The target is a bacterial SCP domain-containing protein, possibly a single domain of it.

Target sequence: MLDLTNAARAQGRTCGATAYAAAPALTLNTQLGQAAQGHAADMAAQNYFSHTSKDGRTAGQRIAAAGYAYRTWGENIIAGQPTAQAAVDGWLKSEGHCKNIMNPNFRELGVGYAYKSGTEFGHYWVQNLGTR

Starting antibody Fv, with heavy (HC) and light (LC) chains each numbered sequentially: VH: EVQLQESGPSLVKPSQTLSLTCSVTGDLEDFSYWSWIRKFPGNKLEYMGYILFSGTYSYHPSLKSRISITRDTSKNQYYLQLNSVTTEDTATYYCASGETEVWGAGTTVTVSS VL: DIVLTQSPATLSVTPGDSVSLSCRASQSVKNHLHWYQQKSHESPRLLIKYTDKRVSGIPSRFSGSGSGTDFTLSINSVETEDFGMYFCQQLKNSSRTFGGGTKLEIK

Folding the sequences together gives this model.
């Protein structure tokens, strides 16, 4: 996930109608990772797919609860994609998700993935982006 | 904020295909997939199906032989096709976010000769 | 398929009354049940997610409870703006079935 996200950021691209220059490489952050993994696992365990968790928290609230003192944050989620490459490719085809990936203000990344047979989508991916 | 707007014909003849468009604008990051629902005369709601921006979809079992839900992610548009319509398909058609959190205004479709 | 039965079909009340609307599922939906309000000439509005999670912006007089097959929407001290149709929906499986609705009307 990190290498794929950084490969996308390493070259200029257009998200919808907006052109983005290449953005600096992201580094992994453990607190963003805990928030992202917690949400991916929750979506799989409880069989739902939403930015708002079942306890009512937004992504920003989950990120803060993990101890990340964000200045800004972003979240991309996707379900049903069996590989990290498919997840990143899916996000890049969507204007809003592409803008999150290409945002030059983000410096750090957290990644979450869960699989559970019998859920509606099976595979659940979470990408949390941030800067402090 | 996300806004959804349905568009398409208000009148369709029996045996034809109903084609509707859902246009989505605003902060698209809040939602990752989209639903179609219809409301029959008499206030009965039927969930028709959904599509993720990735192309993954699901249809209500009673409709799966006649329904197609597709998308054009470059236009943020989602499409409903319902084949071989009858007068029983007369309804108000809504698009909504994936877990039906935010709804479009709806478009009324009458199936009549 | 999962059938949701709402009762009563119609509930006539005076503003200020407290009411409970019932939704019964033909099989367990765990907590995967949403509640909607639909006023005349409006689209449905999500009130409650997952049995008891009130959506942001929904007045605190609305609350949900229940589990499995028996669910309740409670409105404490009904206001004039609350009259209209109320629907439950299960999201346990992909058919995402709605109930037949309860009409809340002024007495």
């Amino acid at each position: 996930m990190l290498d794929l996200t950084n490969a996308a950021r390493a070259q200029g691209r257009t998200c919808g109608a907006t052109a983005y220059a290449a953005a600096p490489a992201l580094t992994l952050n453990t607190q963003l990772g805990q928030a992202a993994q917690g949400h991916a696992a929750d979506m799989a365990a409880q069989n739902y797919f939403s930015h708002t968790s079942k306890d009512g928290r937004t992504a920003g609230q989950r990120i803060a609860a993990a101890g990340y003192a964000y200045r800004t944050w972003g979240e991309n989620i996707i379900a049903g994609q069996p590989t990290a490459q498919a997840a990143v490719d899916g996000w890049l085809k969507s204007e809003g998700h592409c803008k999150n990936i290409m945002n030059p203000n983000f410096r750090e990344l957290g990644v979450g993935y869960a699989y559970k047979s019998g859920t509606e989508f099976g595979h659940y991916w979470v990408q949390n982006l941030g800067t402090r | 904020e996300v806004q959804l707007q349905e568009s398409g014909p208000s009148l369709v003849k029996p045996s034809q295909t109903l084609s509707l468009t859902c246009s989505v604008t605003g902060d698209l990051e809040d939602f990752s997939y989209w639903s179609w629902i219809r409301k029959f005369p008499g206030n009965k709601l039927e969930y028709m199906g959904y599509i993720l921006f990735s192309g993954t979809y699901s249809y209500h079992p009673s409709l799966k032989s006649r329904i197609s839900i597709t998308r054009d992610t470059s236009k943020n548009q989602y499409y409903l096709q319902l084949n071989s319509v009858t007068t029983e398909d007369t309804a108000t058609y809504y698009c909504a976010s994936g877990e039906t959190e935010v709804w479009g205004a709806g478009t009324t479709v009458t199936v009549s000769s | 398929d999962i059938v949701l039965t709402q009762s009563p079909a119609t509930l006539s009340v005076t503003p200020g009354d407290s009411v409970s609307l019932s939704c019964r599922a033909s099989q367990s939906v765990k907590n995967h049940l949403h509640w909607y309000q639909q006023k005349s000439h409006e689209s449905p509005r999500l009130l409650i997610k997952y049995t008891d999670k009130r959506v942001s912006g929904i007045p605190s007089r609305f609350s949900g409870s229940g589990s499995g097959t028996d669910f309740t929407l409670s409105i404490n001290s009904v206001e004039t703006e609350d009259f209209g149709m109320y629907f439950c929906q299960q999201l346990k499986n992909s058919s995402r079935t709605f109930g037949g609705g309860t009409k809340l009307e002024i007495k």

All structures and binding outcomes here are computed predictions, with no affinity measurements behind them.

The first variant is HC S32L, in CDR-H1, and its predicted effect is strongly positive against the starting design. The serine rests against target F49, in a loop, and I77, in a strand. Leucine keeps both and also reaches target S50 and H51, so its longer nonpolar side chain probably fills space that serine leaves open. The gain comes despite the loss of hydrogen bonds from HC E29 to target N100 and from HC E99 to the target F49 backbone. This becomes the best design so far.

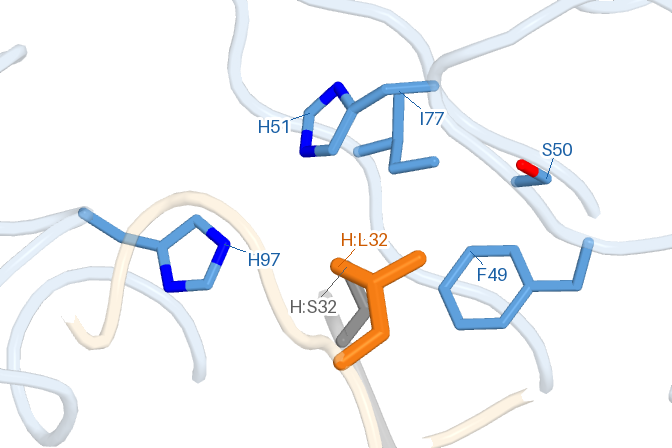
HC S32L beside target F49, S50, H51 and I77, with the old side chain gray, the new one orange and target residues blue. Dashes in these pictures mark polar contacts in a single prediction; a bond that most other predictions lack is treated as absent in the text.

HC E99N + LC K53Y has a negative predicted effect. In CDR-H3, HC E99 only grazes target S50, and the asparagine has no stable partner. In CDR-L2, LC K53 brushes target K54, while the tyrosine lies against target G56. These small changes do not explain the decline, and neither replacement is kept.

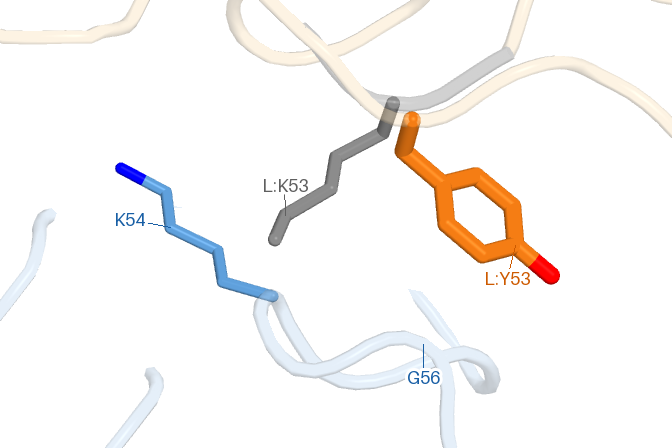
LC K53Y with target K54 and G56.

For HC D30L + HC Y33W + HC L52R, the predicted effect is strongly negative, and the complex cannot be modelled reliably. Beforehand, HC D30 skims target H51, HC Y33 leans on target F49, and HC L52 in CDR-H2 sits against target F49 and F121. A bulkier ring and a positive charge may both be hard to accommodate on this aromatic surface, but the replacements cannot be judged separately.

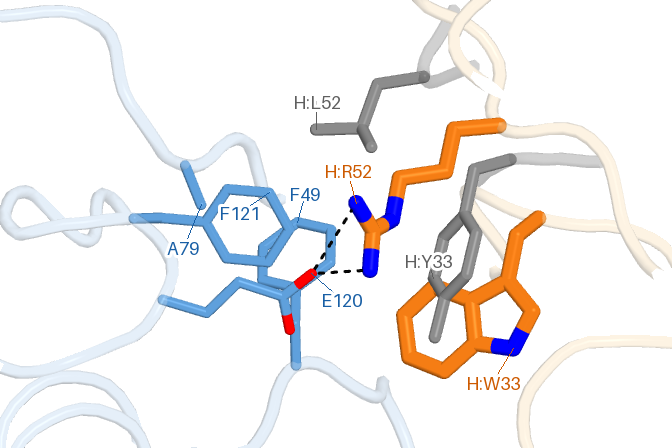
HC L52R and HC Y33W near target F49, A79, E120 and F121.

HC L52P + HC F53L + LC H32N has a large negative predicted effect, with no dependable binding arrangement. The variant disturbs the contact of HC L52 with target F49 and F121, and removes the HC F53 ring from among target I78, W91, S94 and H97. In CDR-L1, it replaces a histidine that hydrogen bonds to target K54 and the Q46 backbone. Proline could distort CDR-H2 and leucine offers less surface than phenylalanine, though the cause is not isolated.

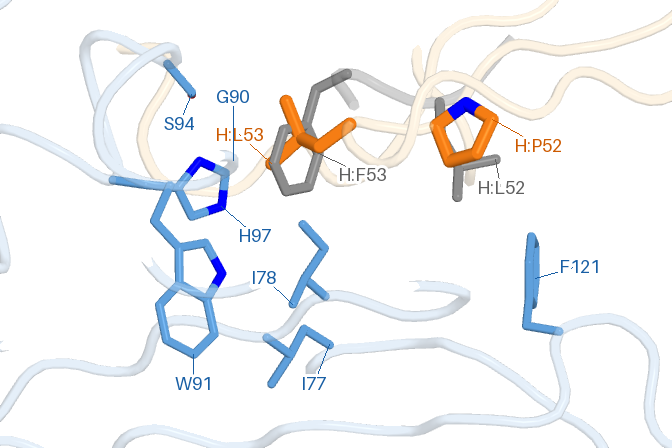
HC F53L and HC L52P with target I77, I78, W91, S94, H97 and F121.

With HC L32A alone, the predicted effect is strongly negative, and the antibody's placement becomes uncertain. A methyl group is unlikely to span target F49, S50, H51 and I77 as leucine does. Nonpolar character without sufficient reach appears inadequate here.

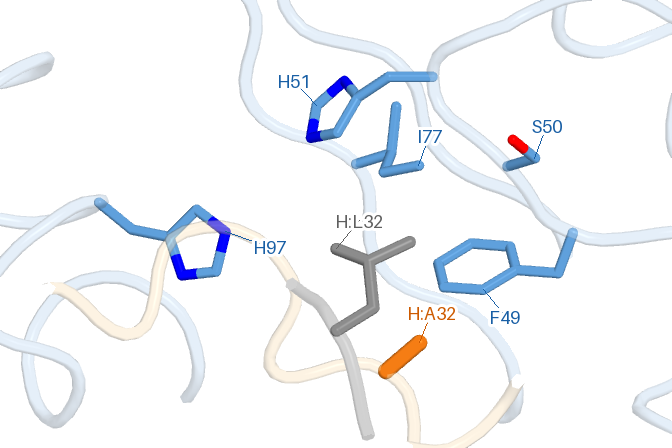
HC L32A facing target F49, S50, H51 and I77.

The predicted effect of HC E29T + HC S54K is strongly negative, and no trustworthy complex emerges. Both original residues make only glancing contacts, HC E29 with target H51, G96 and N100, and HC S54 with target I78, A79 and Q81. A long, charged lysine may fit poorly beside I78, but these light contacts do not account for so large a loss.

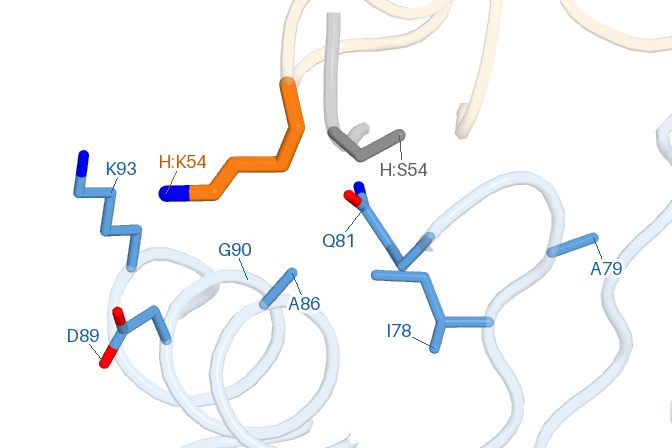
HC S54K near target I78, A79 and Q81.

HC L32H gives a sharply negative predicted effect, leaving the binding geometry unresolved. Histidine is close to leucine in size, but flat and polar. It probably makes a poor substitute in the largely nonpolar space between target F49 and I77. The best design so far still differs from the start only by HC S32L.

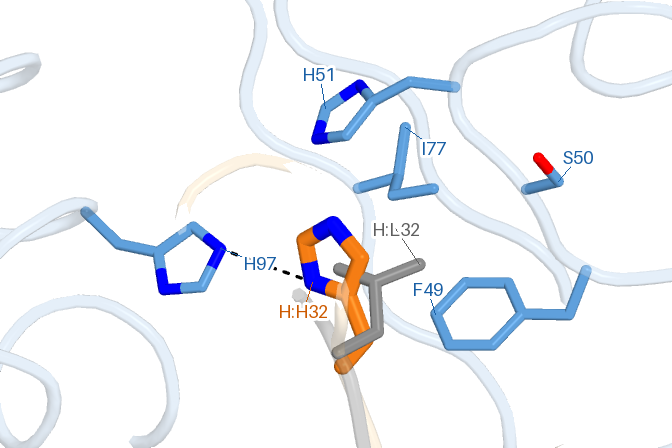
HC L32H alongside target F49, S50, H51 and I77.

For HC S54T + LC H32N, the predicted effect is positive. Threonine's extra methyl group turns a faint touch on target I78 into a real packing contact. LC N32 keeps the hydrogen bond to target K54 and gives up the one to the Q46 backbone, while the backbone of LC K92 in CDR-L3 gains a bond to target N47. Either region could supply the benefit, and both replacements enter the best design so far.

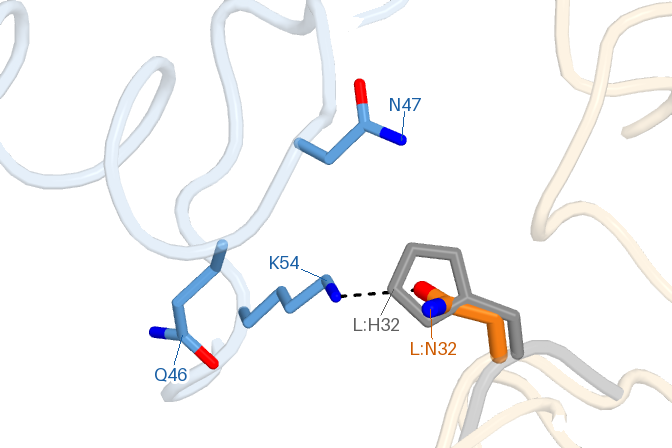
LC H32N with target Q46, N47 and K54.

HC L52R + LC R96K produces a strongly negative predicted effect. The arginine at HC 52 retains leucine's contact with target F121 and adds a hydrogen bond to the target A79 backbone. In CDR-L3, the lysine preserves the salt bridge to target E120. However, HC Y50 no longer rests against E120. Partly burying a charge beside F121 may be costly, or lysine may support the E120 site less well than arginine, and the added hydrogen bond evidently does not compensate.

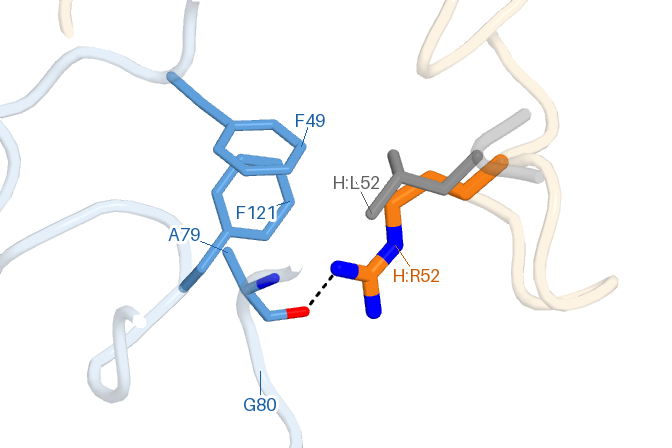
HC L52R among target F49, A79, G80 and F121.

With HC T56I + LC N32H + LC K92L, the predicted effect is about neutral. HC T56 has no consistent contact, and isoleucine only skims target A79, G80 and F121. The restored LC H32 keeps the bond to target K54 and adds bonds to the Q46 and N47 backbone. LC L92 binds target N47 through its own backbone, just as lysine does. The extra contacts bring no net gain, so none of these replacements carries forward.

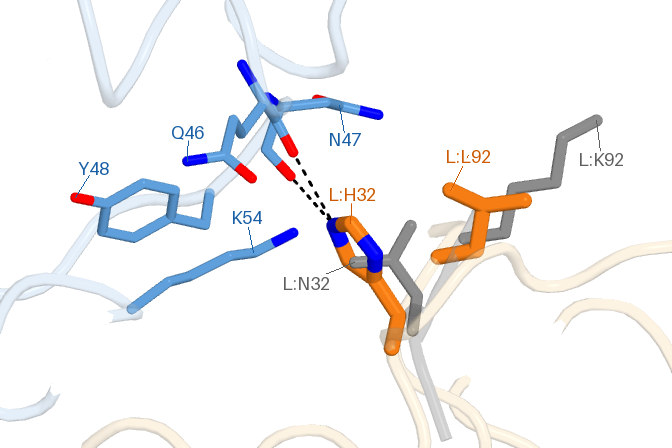
LC N32H and LC K92L beside target Q46, N47, Y48 and K54.

HC L32V + HC F53Q is strongly negative in its predicted effect. Valine holds on to target F49 and I77 but falls short of S50 and H51. Glutamine hydrogen bonds to target S94, at the price of the ring's packing against I78, W91, S94 and H97. The HC E29 backbone also gains a bond to target H51. The likely reading is that these polar contacts cannot make up for the nonpolar surface lost across both positions.

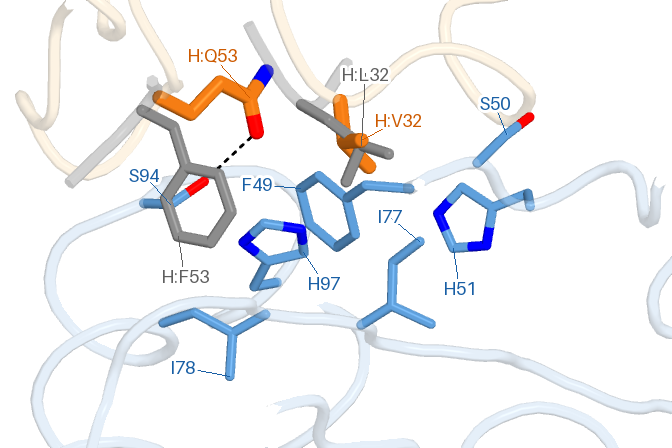
HC L32V and HC F53Q with target F49, H51, I77, I78, S94 and H97.

HC E99N + LC K92Q yields a positive predicted effect. HC 99 goes from grazing target Y48, F49 and S50 to having no persistent contact. LC Q92 keeps the backbone bond to target N47 and adds another through its amide side chain, and LC N32 now bonds to the target Q46 and N47 backbone. This fuller polar network is a plausible source of the gain, although the replacements are not separated. Both join the best design so far.

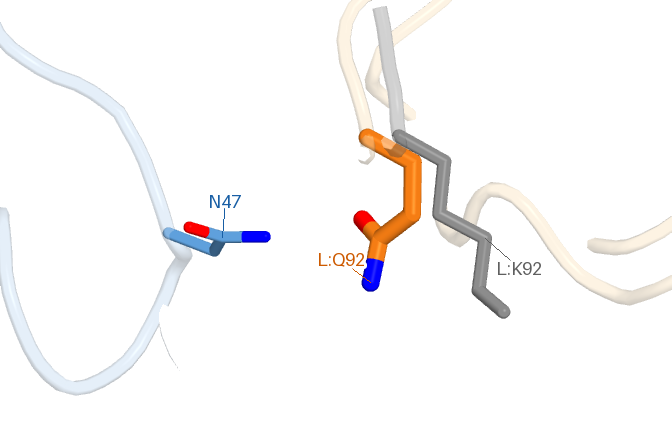
LC K92Q next to target N47.

The predicted effect of HC L32F + LC Q92Y is strongly negative. Phenylalanine contacts target F49, H51 and I77, loses S50 and reaches H97, while HC F53 picks up target G90. Tyrosine at LC 92 retains only the backbone bond to target N47, and LC N32 loses its bond to the Q46 backbone. The ring may be too bulky for HC 32, the thinner light-chain network may be responsible, or both may contribute.

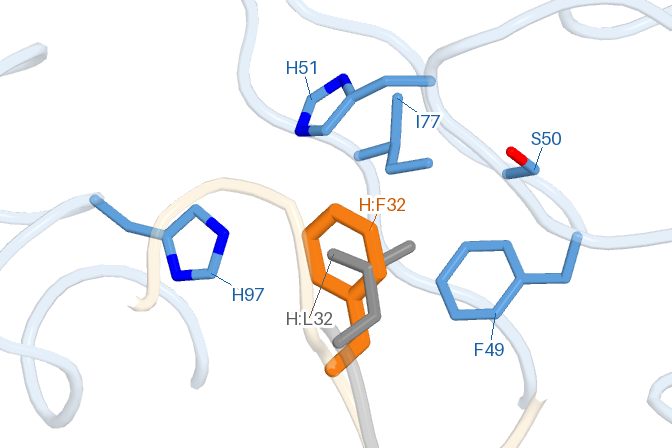
HC L32F among target F49, S50, H51, I77 and H97.

For HC F31D + HC Y33I + LC K53Y, the predicted effect is positive. Neither residue at HC 31 engages the target steadily. Isoleucine at HC 33 gives up tyrosine's contact with target F49, while HC N99 gains a hydrogen bond to the F49 backbone. LC Y53 lies across target D55 and G56, replacing a lysine that brushed the like-charged target K54. That looks helpful, but LC K53Y was unfavorable when paired with HC E99N earlier, so its value may depend on its surroundings. All three replacements pass into the best design so far.

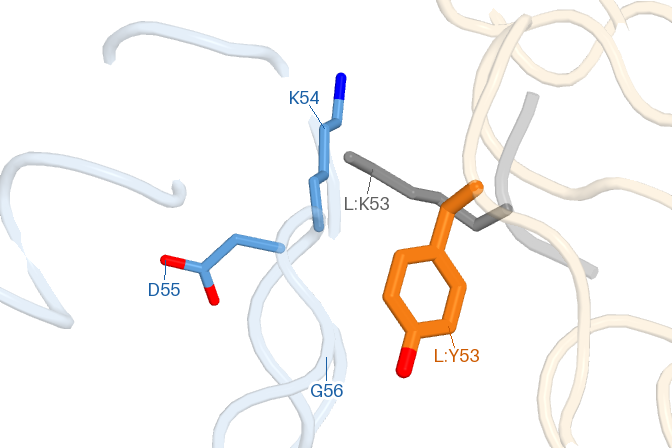
LC K53Y with target K54, D55 and G56.

HC L32I + HC Y50I carries a large negative predicted effect. Like valine, isoleucine at HC 32 touches target F49 and I77 but misses S50 and H51. In CDR-H2, HC I50 keeps target F121 but loses tyrosine's hydrogen bond and packing with E120.

Around them, HC S58 bonds to target E120, HC L52 meets F49, HC T56 meets F121, and LC K30 moves away from the like-charged target K116. These gains do not rescue the variant, which also loses the bonds from LC N31 to target K54 and from LC N32 to the Q46 backbone. The interface seems to shift as a whole, and either replacement could be the cause.

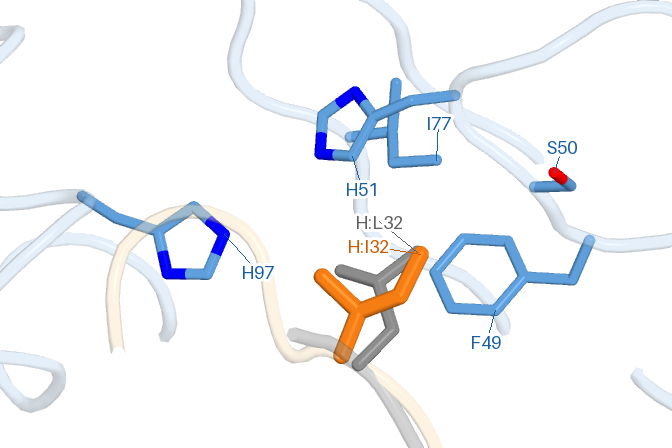
HC L32I facing target F49, S50, H51 and I77.

HC D30S has an essentially neutral predicted effect. Aspartate rests against target H51, whereas serine only just reaches it. Neither that contact nor the negative charge seems to matter much, and the aspartate stays.

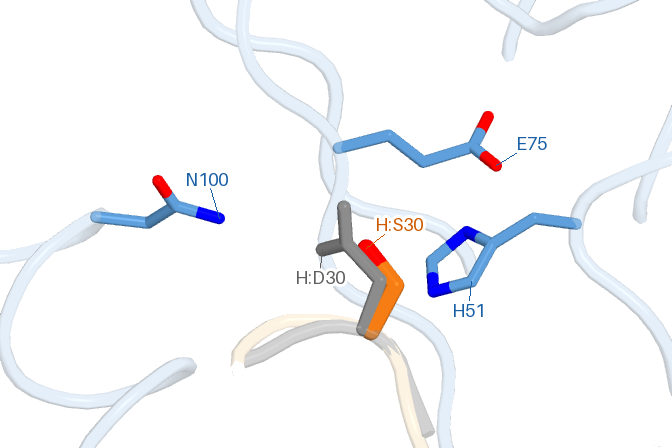
HC D30S near target H51, E75 and N100.

With HC L32T, the predicted effect is negative. The short, polar threonine keeps none of leucine's contacts with target F49, S50, H51 and I77 in stable form, which again suggests a need for nonpolar reach. The contacts do not explain why this loss is milder than with alanine or histidine, which were tried in an earlier design. Leucine is retained.

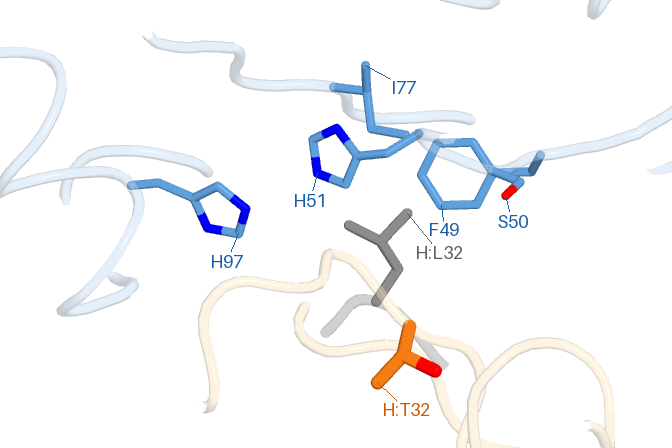
HC L32T with target F49, S50, H51 and I77.

The best design overall carries HC F31D + HC S32L + HC Y33I + HC S54T + HC E99N + LC H32N + LC K53Y + LC K92Q. Its predicted effect relative to the start is strongly positive, and its interface is modelled with confidence.

Final sequence: VH: EVQLQESGPSLVKPSQTLSLTCSVTGDLEDDLIWSWIRKFPGNKLEYMGYILFTGTYSYHPSLKSRISITRDTSKNQYYLQLNSVTTEDTATYYCASGNTEVWGAGTTVTVSS VL: DIVLTQSPATLSVTPGDSVSLSCRASQSVKNNLHWYQQKSHESPRLLIKYTDYRVSGIPSRFSGSGSGTDFTLSINSVETEDFGMYFCQQLQNSSRTFGGGTKLEIK

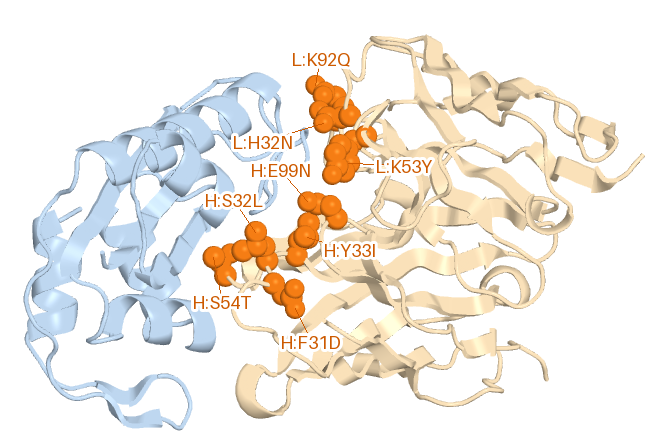
The whole final complex, with the target pale blue, the binder pale orange and side chains that differ from the start as orange spheres.

The predictions most clearly favor leucine at HC 32, spanning target F49, S50, H51 and I77. Alanine, serine, threonine and histidine each do worse on their own, and valine, isoleucine and phenylalanine appear only in unfavorable combinations. In CDR-H2, the evidence comes from combined replacements. It supports an aromatic HC F53 against target I78, W91, S94 and H97, a nonpolar HC L52 against target F121, and a small HC T54 against target I78. Target E120 is best served by HC Y50 together with the LC R96 salt bridge.

On the light-chain side, the models favor hydrogen-bonding side chains at LC 31, 32 and 92 for target Q46, N47 and K54, with either asparagine or histidine workable at LC 32. Tyrosines at LC 50 and 53 cover target Y48 and K54 through G56. HC 30 tolerates serine, and the HC Y33 ring can be given up, at least alongside the accompanying replacements. The predictions argue against changing HC L32, placing long positive side chains at HC 52 or 54, or trading nonpolar packing for an extra hydrogen bond.